# Minibinder mutations against the minor tail protein

Target, the minor tail protein: MSIQKPAVGRIVHYQSYGTPKGEYLPEPRAAVITAIPELLPEQPNSGPEGYVPSVSLAILNPTGMFFNEYVPYADEPTPGHWNWPPRV

Starting binder: SEEELERRLKRELIAEAKKELAELKRKAKKNPAAKKNVRLLKKVIKLVKKKNIPAQTSFNLFEKLNQVKESKSVRIKQHILKQMVKMVEAQ

Folding the sequences together gives this model.
């Protein structure tokens, strides 16, 4: 099974945590990979076969944009993680 | 109203940040490398209390605070906290 590798410029999903009382709901946000660092603080951004690196993201909201670094990958939508958009 | 949303989110952000501050203080007793994170989060709380924070910025700060809570790395927490300070200082 082939593991897709991230690249700078790819459009992905970032799953937001949302706010405590749902003022902002947890939901997928569109995001662009802005960097794939070779190193994380304290460790390399690499691992055995199947490892998908953490990335920097520009996360797009209707009223603005924010940047997150060291965002880890998850196969399924998981708060605070990036994932590949579902295929149509 | 937008002003009420901003005030509510600010109150909630301070409350959640204080909970995390207590946890970071406990960790710093066991790991001196975490002491800077305590100082950084104290600074975030102080700045948030005295500034007008747009609702979108409060949401972004919640996202980063949750990343701090879930990170297992003292240095990743530190990086995120420094970004939070910069975000509030820009307000």
């Amino acid at each position: 099974m082939s593991i897709q590798k991230p690249a700078v410029g790819r459009i992905v999903h970032y799953q937001s945590y949302g706010t405590p009382k749902g003022e902002y709901l947890p939901e997928p946000r569109a995001a662009v990979i802005t960097a794939i660092p070779e190193l994380l603080p304290e460790q390399p951004n690499s691992g055995p076969e199947g490892y998908v690196p953490s990335v920097s993201l520009a996360i797009l909201n209707p009223t603005g944009m924010f940047f997150n670094e060291y965002v880890p990958y998850a196969d399924e939508p998981t708060p605070g993680h990036w994932n590949w958009p579902p295929r149509v | 109203s937008e002003e009420e949303l901003e005030r509510r989110l600010k109150r909630e952000l301070i409350a959640e940040a204080k909970k995390e501050l207590a946890e970071l203080k406990r960790k710093a007793k066991k790991n001196p490398a975490a002491k800077k994170n305590v100082r950084l989060l104290k600074k975030v709380i102080k700045l948030v209390k005295k500034k007008n924070i747009p609702a979108q910025t409060s949401f972004n700060l919640f996202e980063k605070l949750n990343q701090v809570k879930e990170s297992k790395s003292v240095r990743i927490k530190q990086h995120i906290l420094k970004q939070m300070v910069k975000m509030v200082e820009a307000q």

All structures and binding effects here are computed, and none is measured.

## Step 1: F59->E

Problem: If F59->E is adopted, is it worth keeping for binding?

Solution: Not especially; predicted binding barely changes. In binder helix 3, F59 rests against target S16, Y24 and R29. Glutamate touches target T19 and Y24 and forms a salt bridge with R29, which may only repay the lost aromatic packing. The starting binder remains the incumbent.

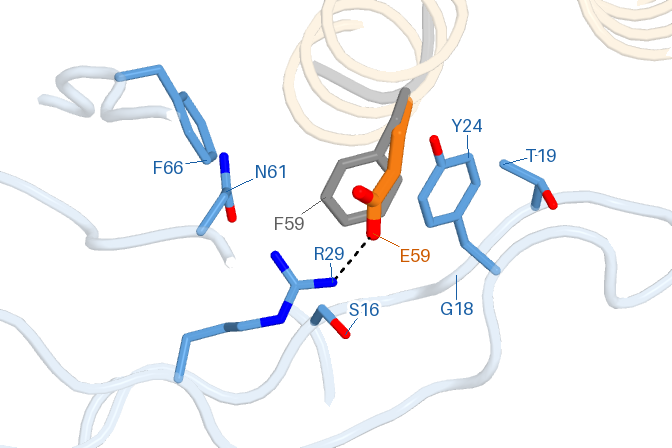
F59->E, with the old side chain gray, the new one orange, and target residues including Y24 and R29 blue. Throughout, dashed lines are the polar contacts of just the one model drawn; a bond that most other predictions lack is treated as absent in the text.

## Step 2: I76->L

Problem: Is I76->L something I'd regret ordering?

Solution: No, it improves predicted binding. Either side chain at this helix 4 position lies against target P41 and Y70. Leucine's different branching may fit these rings better, though the contacts show no difference. L76 is carried forward.

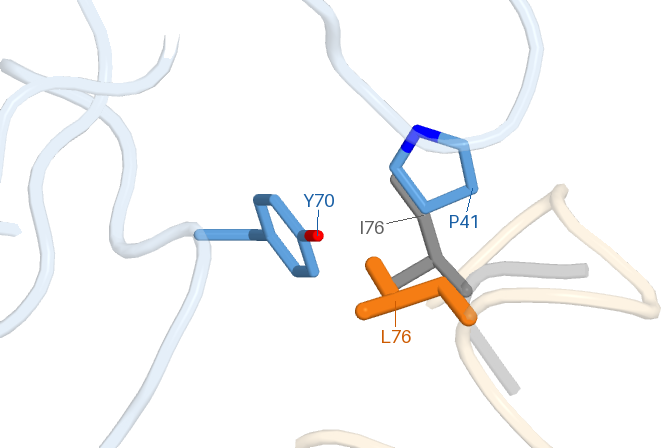
I76->L beside target P41 and Y70.

## Step 3: E16->Q/E63->Y

Problem: Should I prioritize E16->Q/E63->Y when choosing binders to make?

Solution: No; predicted binding falls sharply. Binder position 16, in helix 1, only grazes target P20 either way. E63, in helix 3, hydrogen-bonds to target Y14 and the backbone of Y17 and G18. Tyrosine contacts target Y14, Y17, N68 and G80 without those bonds. That loss is the likelier cause, although both mutations arrive together.

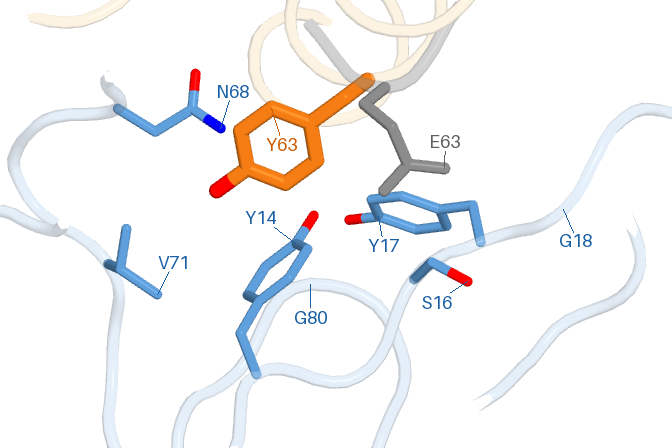
E63->Y near target Y14, Y17, G18 and N68.

## Step 4: N66->M

Problem: Can N66->M be regarded as beneficial for engaging the target?

Solution: No, it is predicted to be detrimental. This helix 3 position leans on target Y17 before and after, so its own contacts do not explain the decline. Elsewhere, binder Q56 loses its backbone hydrogen bond to target Y24, and binder F59 trades target S16 for T19.

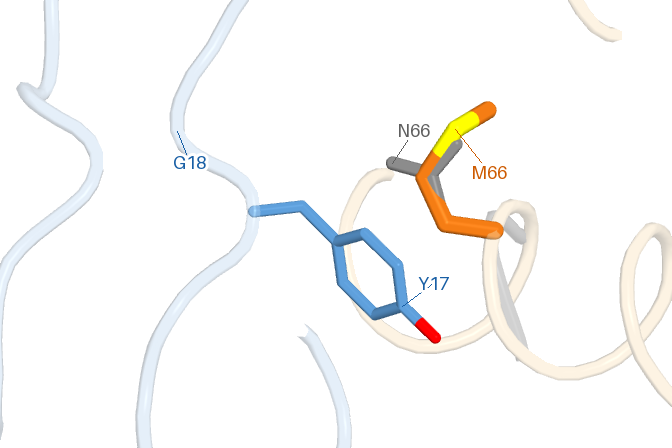
N66->M beside target Y17 and G18.

## Step 5: N60->Y/S73->R

Problem: Is N60->Y/S73->R neutral as far as binding goes?

Solution: Yes, it is computed to be neutral. In helix 3, Y60 keeps asparagine's contact with target F66, adding packing against M65 and hydrogen bonds to N61 and the M65 backbone. In the binder's loop, R73 hydrogen-bonds to target Q43, where serine bonds to E42. The added contacts bring no net benefit, and the incumbent stays.

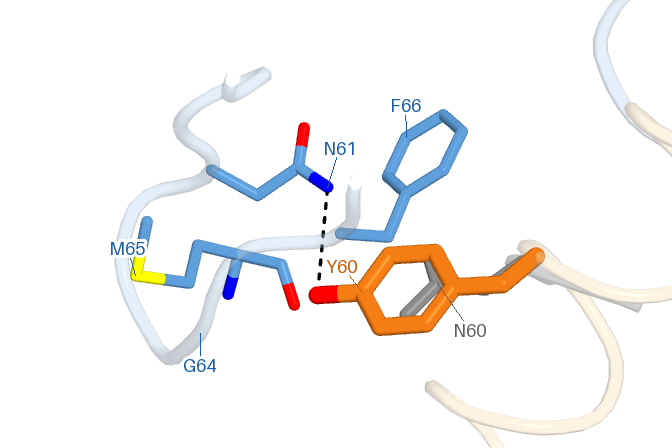
N60->Y near target N61, M65 and F66.

## Step 6: L9->E

Problem: What is the net effect on binding when the incumbent takes L9->E?

Solution: A large predicted loss. L9, in helix 1, nestles against target T19, E23 and Y24. Glutamate retains only the E23 contact, placing acid beside acid. Lost nonpolar packing and charge repulsion probably both contribute.

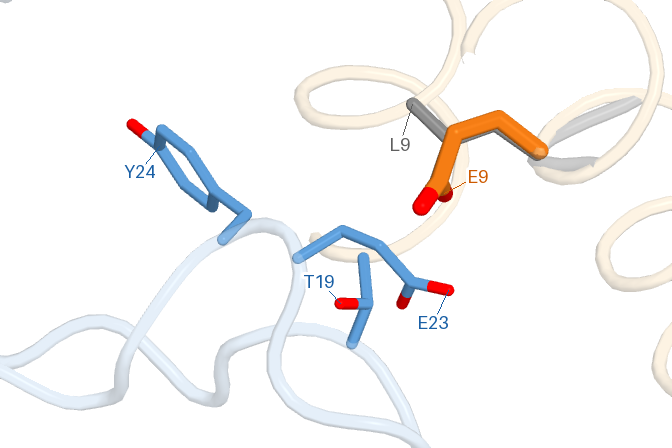
L9->E beside target T19, E23 and Y24.

## Step 7: E63->M

Problem: Would E63->M be worth keeping for binding purposes?

Solution: No, modelled binding declines steeply. Methionine preserves this helix 3 position's packing against target S16, Y17 and F66, but loses the hydrogen bonds to Y14 and the Y17 and G18 backbone. Tyrosine forfeits the same bonds in step 3, suggesting that this site needs the carboxylate, a good acceptor for hydroxyl and backbone NH groups.

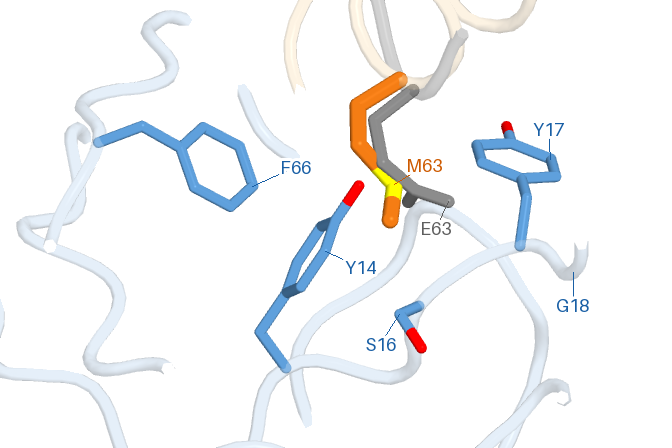
E63->M among target Y14, S16, Y17, G18 and F66.

## Step 8: F62->L

Problem: Would I regret ordering F62->L?

Solution: Not really; expected binding is about the same. F62, in helix 3, covers target T19 and P20, whereas leucine reaches only P20. A smaller hydrophobic group against the proline appears sufficient. The incumbent keeps F62.

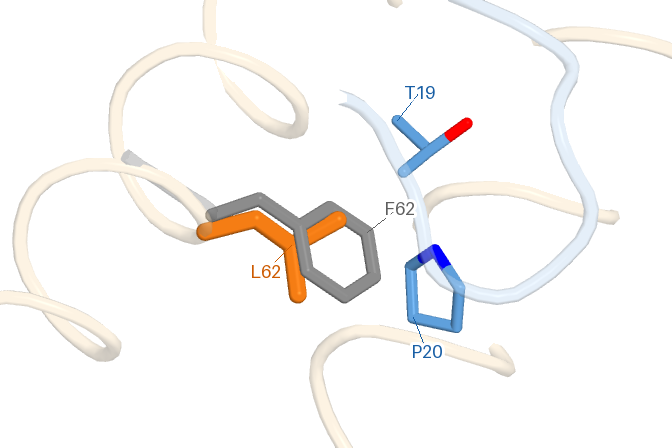
F62->L beside target T19 and P20.

## Step 9: F59->Q

Problem: Does F59->Q deserve priority among binders to make?

Solution: Not particularly; predicted binding holds level. Glutamine keeps target Y24 but gives up S16 and R29. As in step 1, the ring at this helix 3 position seems dispensable. The incumbent stands.

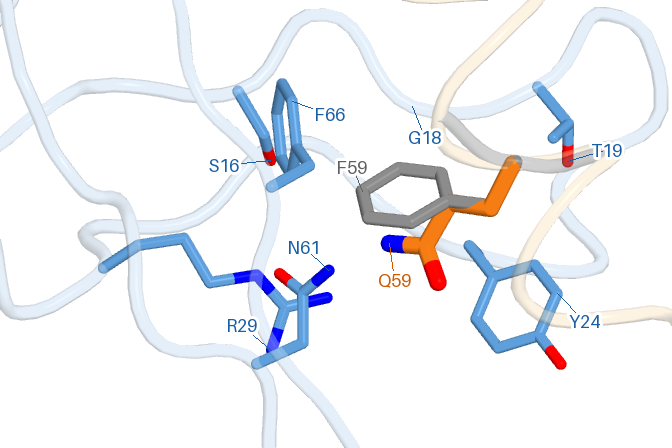
F59->Q near target S16, Y24 and R29.

## Step 10: F59->S/F62->T

Problem: Does F59->S/F62->T benefit engagement of the target?

Solution: No, predicted binding weakens. Binder S59 keeps target Y24 but loses S16 and R29, while T62 merely brushes target G18 and P20 instead of covering T19 and P20. Either helix 3 ring can be replaced alone, so shrinking both may remove too much surface. Serine and threonine are not tried separately, however, and either could be responsible.

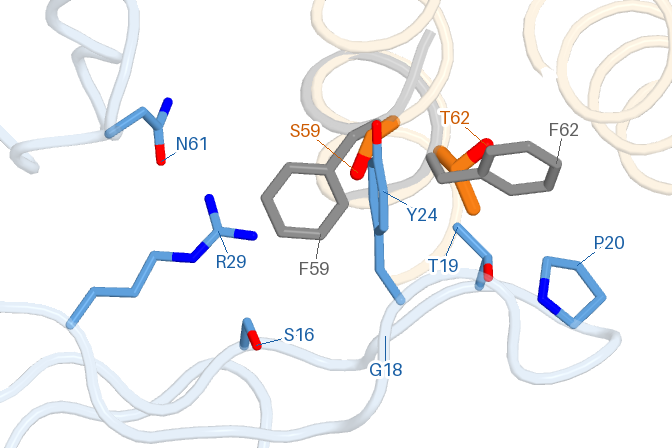
F59->S/F62->T near target T19, P20, Y24 and R29.

## Step 11: Q67->W

Problem: Is Q67->W a neutral mutation for binding?

Solution: No, it is computed to be detrimental. In the incumbent, Q67 of helix 3 only skims target Y17, N68 and V71. Tryptophan spreads over target Y17, E69, Y70, V71, P72 and G80, and hydrogen-bonds to the G80 backbone. Meanwhile binder Q56 and F59 lose contacts. The bulky ring may unsettle the helix, but similar losses accompany neutral steps, so the cause is unclear.

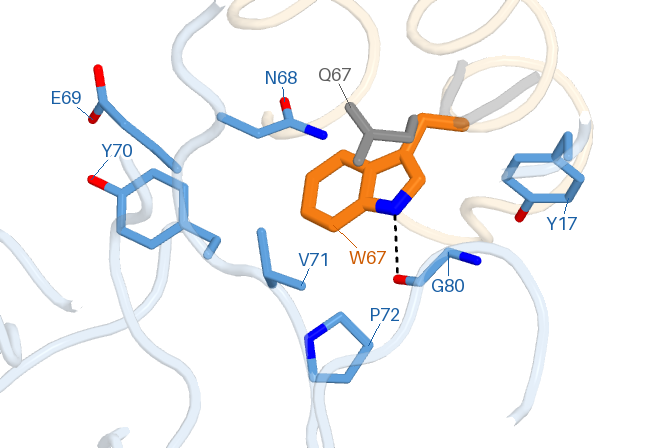
Q67->W among target Y17, E69, Y70, V71 and G80.

## Step 12: Q56->D/Q83->K

Problem: What is the net effect of giving the incumbent Q56->D/Q83->K?

Solution: A net gain in predicted binding. In helix 3, D56 keeps glutamine's hydrogen bond to target T63 and backbone bond to Y24, adds another bond to Y24, and shifts its packing from N61 to T63. In helix 4, K83 turns a hydrogen bond with target E69 into a salt bridge. Aspartate suits hydroxyl partners and lysine suits an acid, so either could help. Both are carried forward.

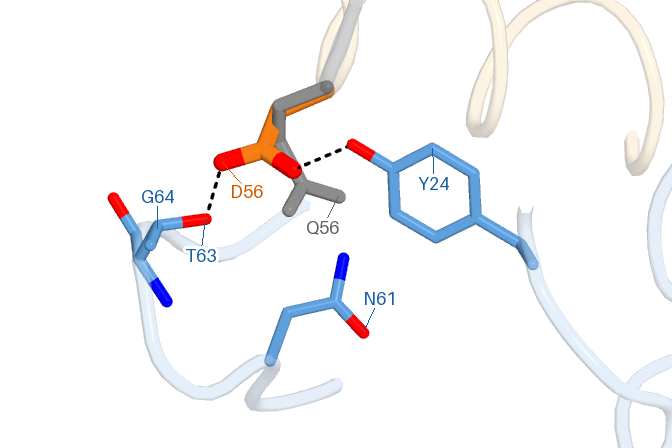
Q56->D beside target Y24, N61 and T63.

## Step 13: F59->E

Problem: If the present incumbent adopts F59->E, is it worth keeping?

Solution: Yes, modelled binding improves. Binder F59 now touches target S16, Y24, R29, N61 and F66. Glutamate keeps Y24 and pairs with the positive R29, as in step 1, but this time also hydrogen-bonds to N61. That bond may tip the balance, and a mutation's value evidently depends on the rest of the binder. E59 is carried forward.

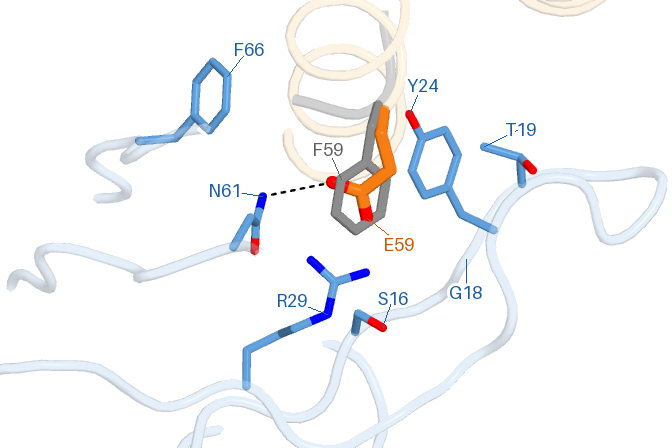
F59->E near target Y24, R29 and N61.

## Step 14: Q67->G

Problem: Is Q67->G an order I'd regret?

Solution: Probably; predicted binding gets worse. In this incumbent, Q67 hydrogen-bonds to the backbone of target E69 and Y70. Glycine makes no lasting contact, and binder D56, E59 and N60 also lose hydrogen bonds. Besides removing the amide, glycine may loosen helix 3.

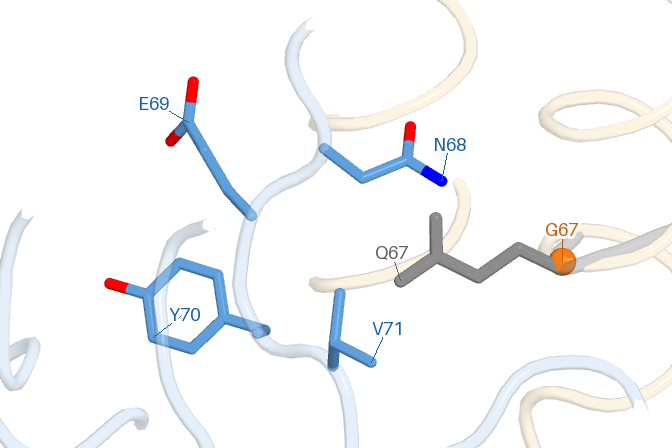
Q67->G beside target N68, E69, Y70 and V71.

## Step 15: E12->D

Problem: Should I prioritize making E12->D?

Solution: There is no particular reason to; computed binding is essentially unchanged. Either acid at this helix 1 position touches target K21 and sits near the like charge of E23, so shortening it leaves the chemistry much the same. The incumbent keeps E12.

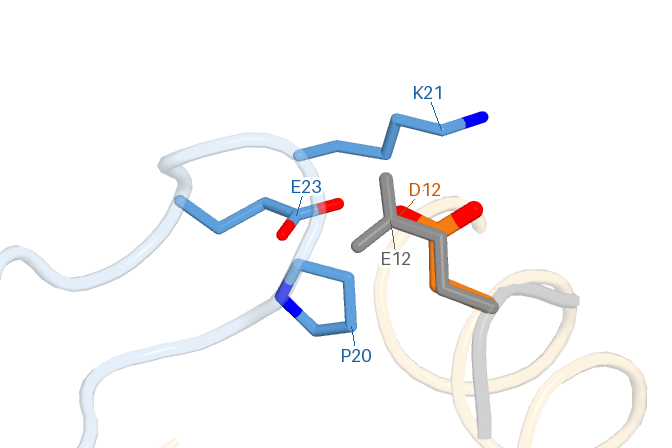
E12->D near target P20, K21 and E23.

## Step 16: R8->D/D56->L

Problem: Can R8->D/D56->L be considered beneficial for binding?

Solution: No, it is predicted to be detrimental. R8, in helix 1, forms a salt bridge with target E23, which the like-charged aspartate scarcely reaches. In helix 3, L56 touches target G64, giving up aspartate's hydrogen bond to T63 and contact with F66. Each mutation removes a polar pairing, and their effects cannot be separated.

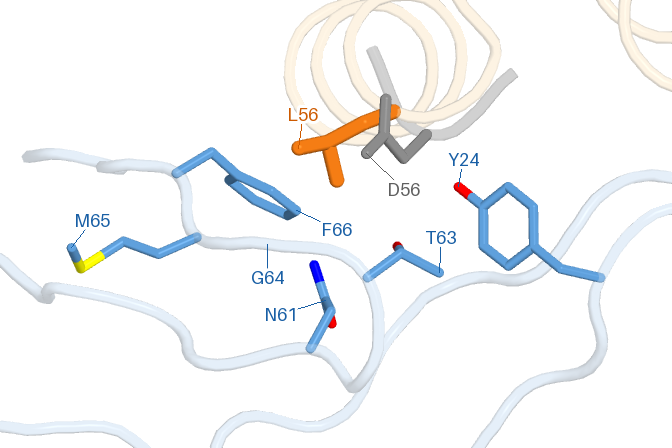
D56->L near target T63, G64 and F66.

## What this target wants from a binder

The best design carries Q56->D/F59->E/I76->L/Q83->K. Its predicted binding is far better than the starting binder's, and its interface is modelled with confidence.

Final binder: SEEELERRLKRELIAEAKKELAELKRKAKKNPAAKKNVRLLKKVIKLVKKKNIPADTSENLFEKLNQVKESKSVRLKQHILKKMVKMVEAQ

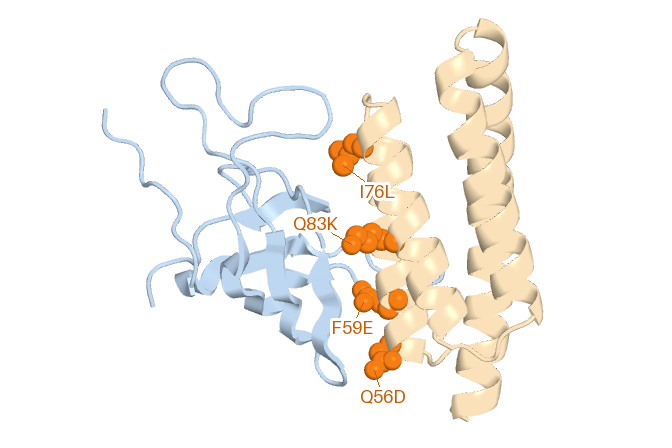
The final complex, with the target pale blue, the binder pale orange, and side chains that differ from the start as orange spheres.

The predictions most clearly favor glutamate at binder position 63, hydrogen-bonded to target Y14 and the Y17 and G18 backbone, and nonpolar leucine at position 9, against target T19, E23 and Y24. Leucine is preferred to isoleucine at binder position 76, over target P41 and Y70, while position 62 accepts phenylalanine or leucine against target P20.

They also favor complementary polar groups: binder E59 facing target R29 and N61 once the other retained mutations are present, and, as a pair, binder D56 by target T63 and binder K83 by target E69. The binder's amides N66 and Q67 fare better than the replacements tried.

The predictions argue against an acid at binder position 9, methionine at 63 or 66, tryptophan or glycine at 67, small polar residues at both 59 and 62, and giving up R8 and D56 together. Extra contact from a larger side chain does not by itself promise better predicted binding.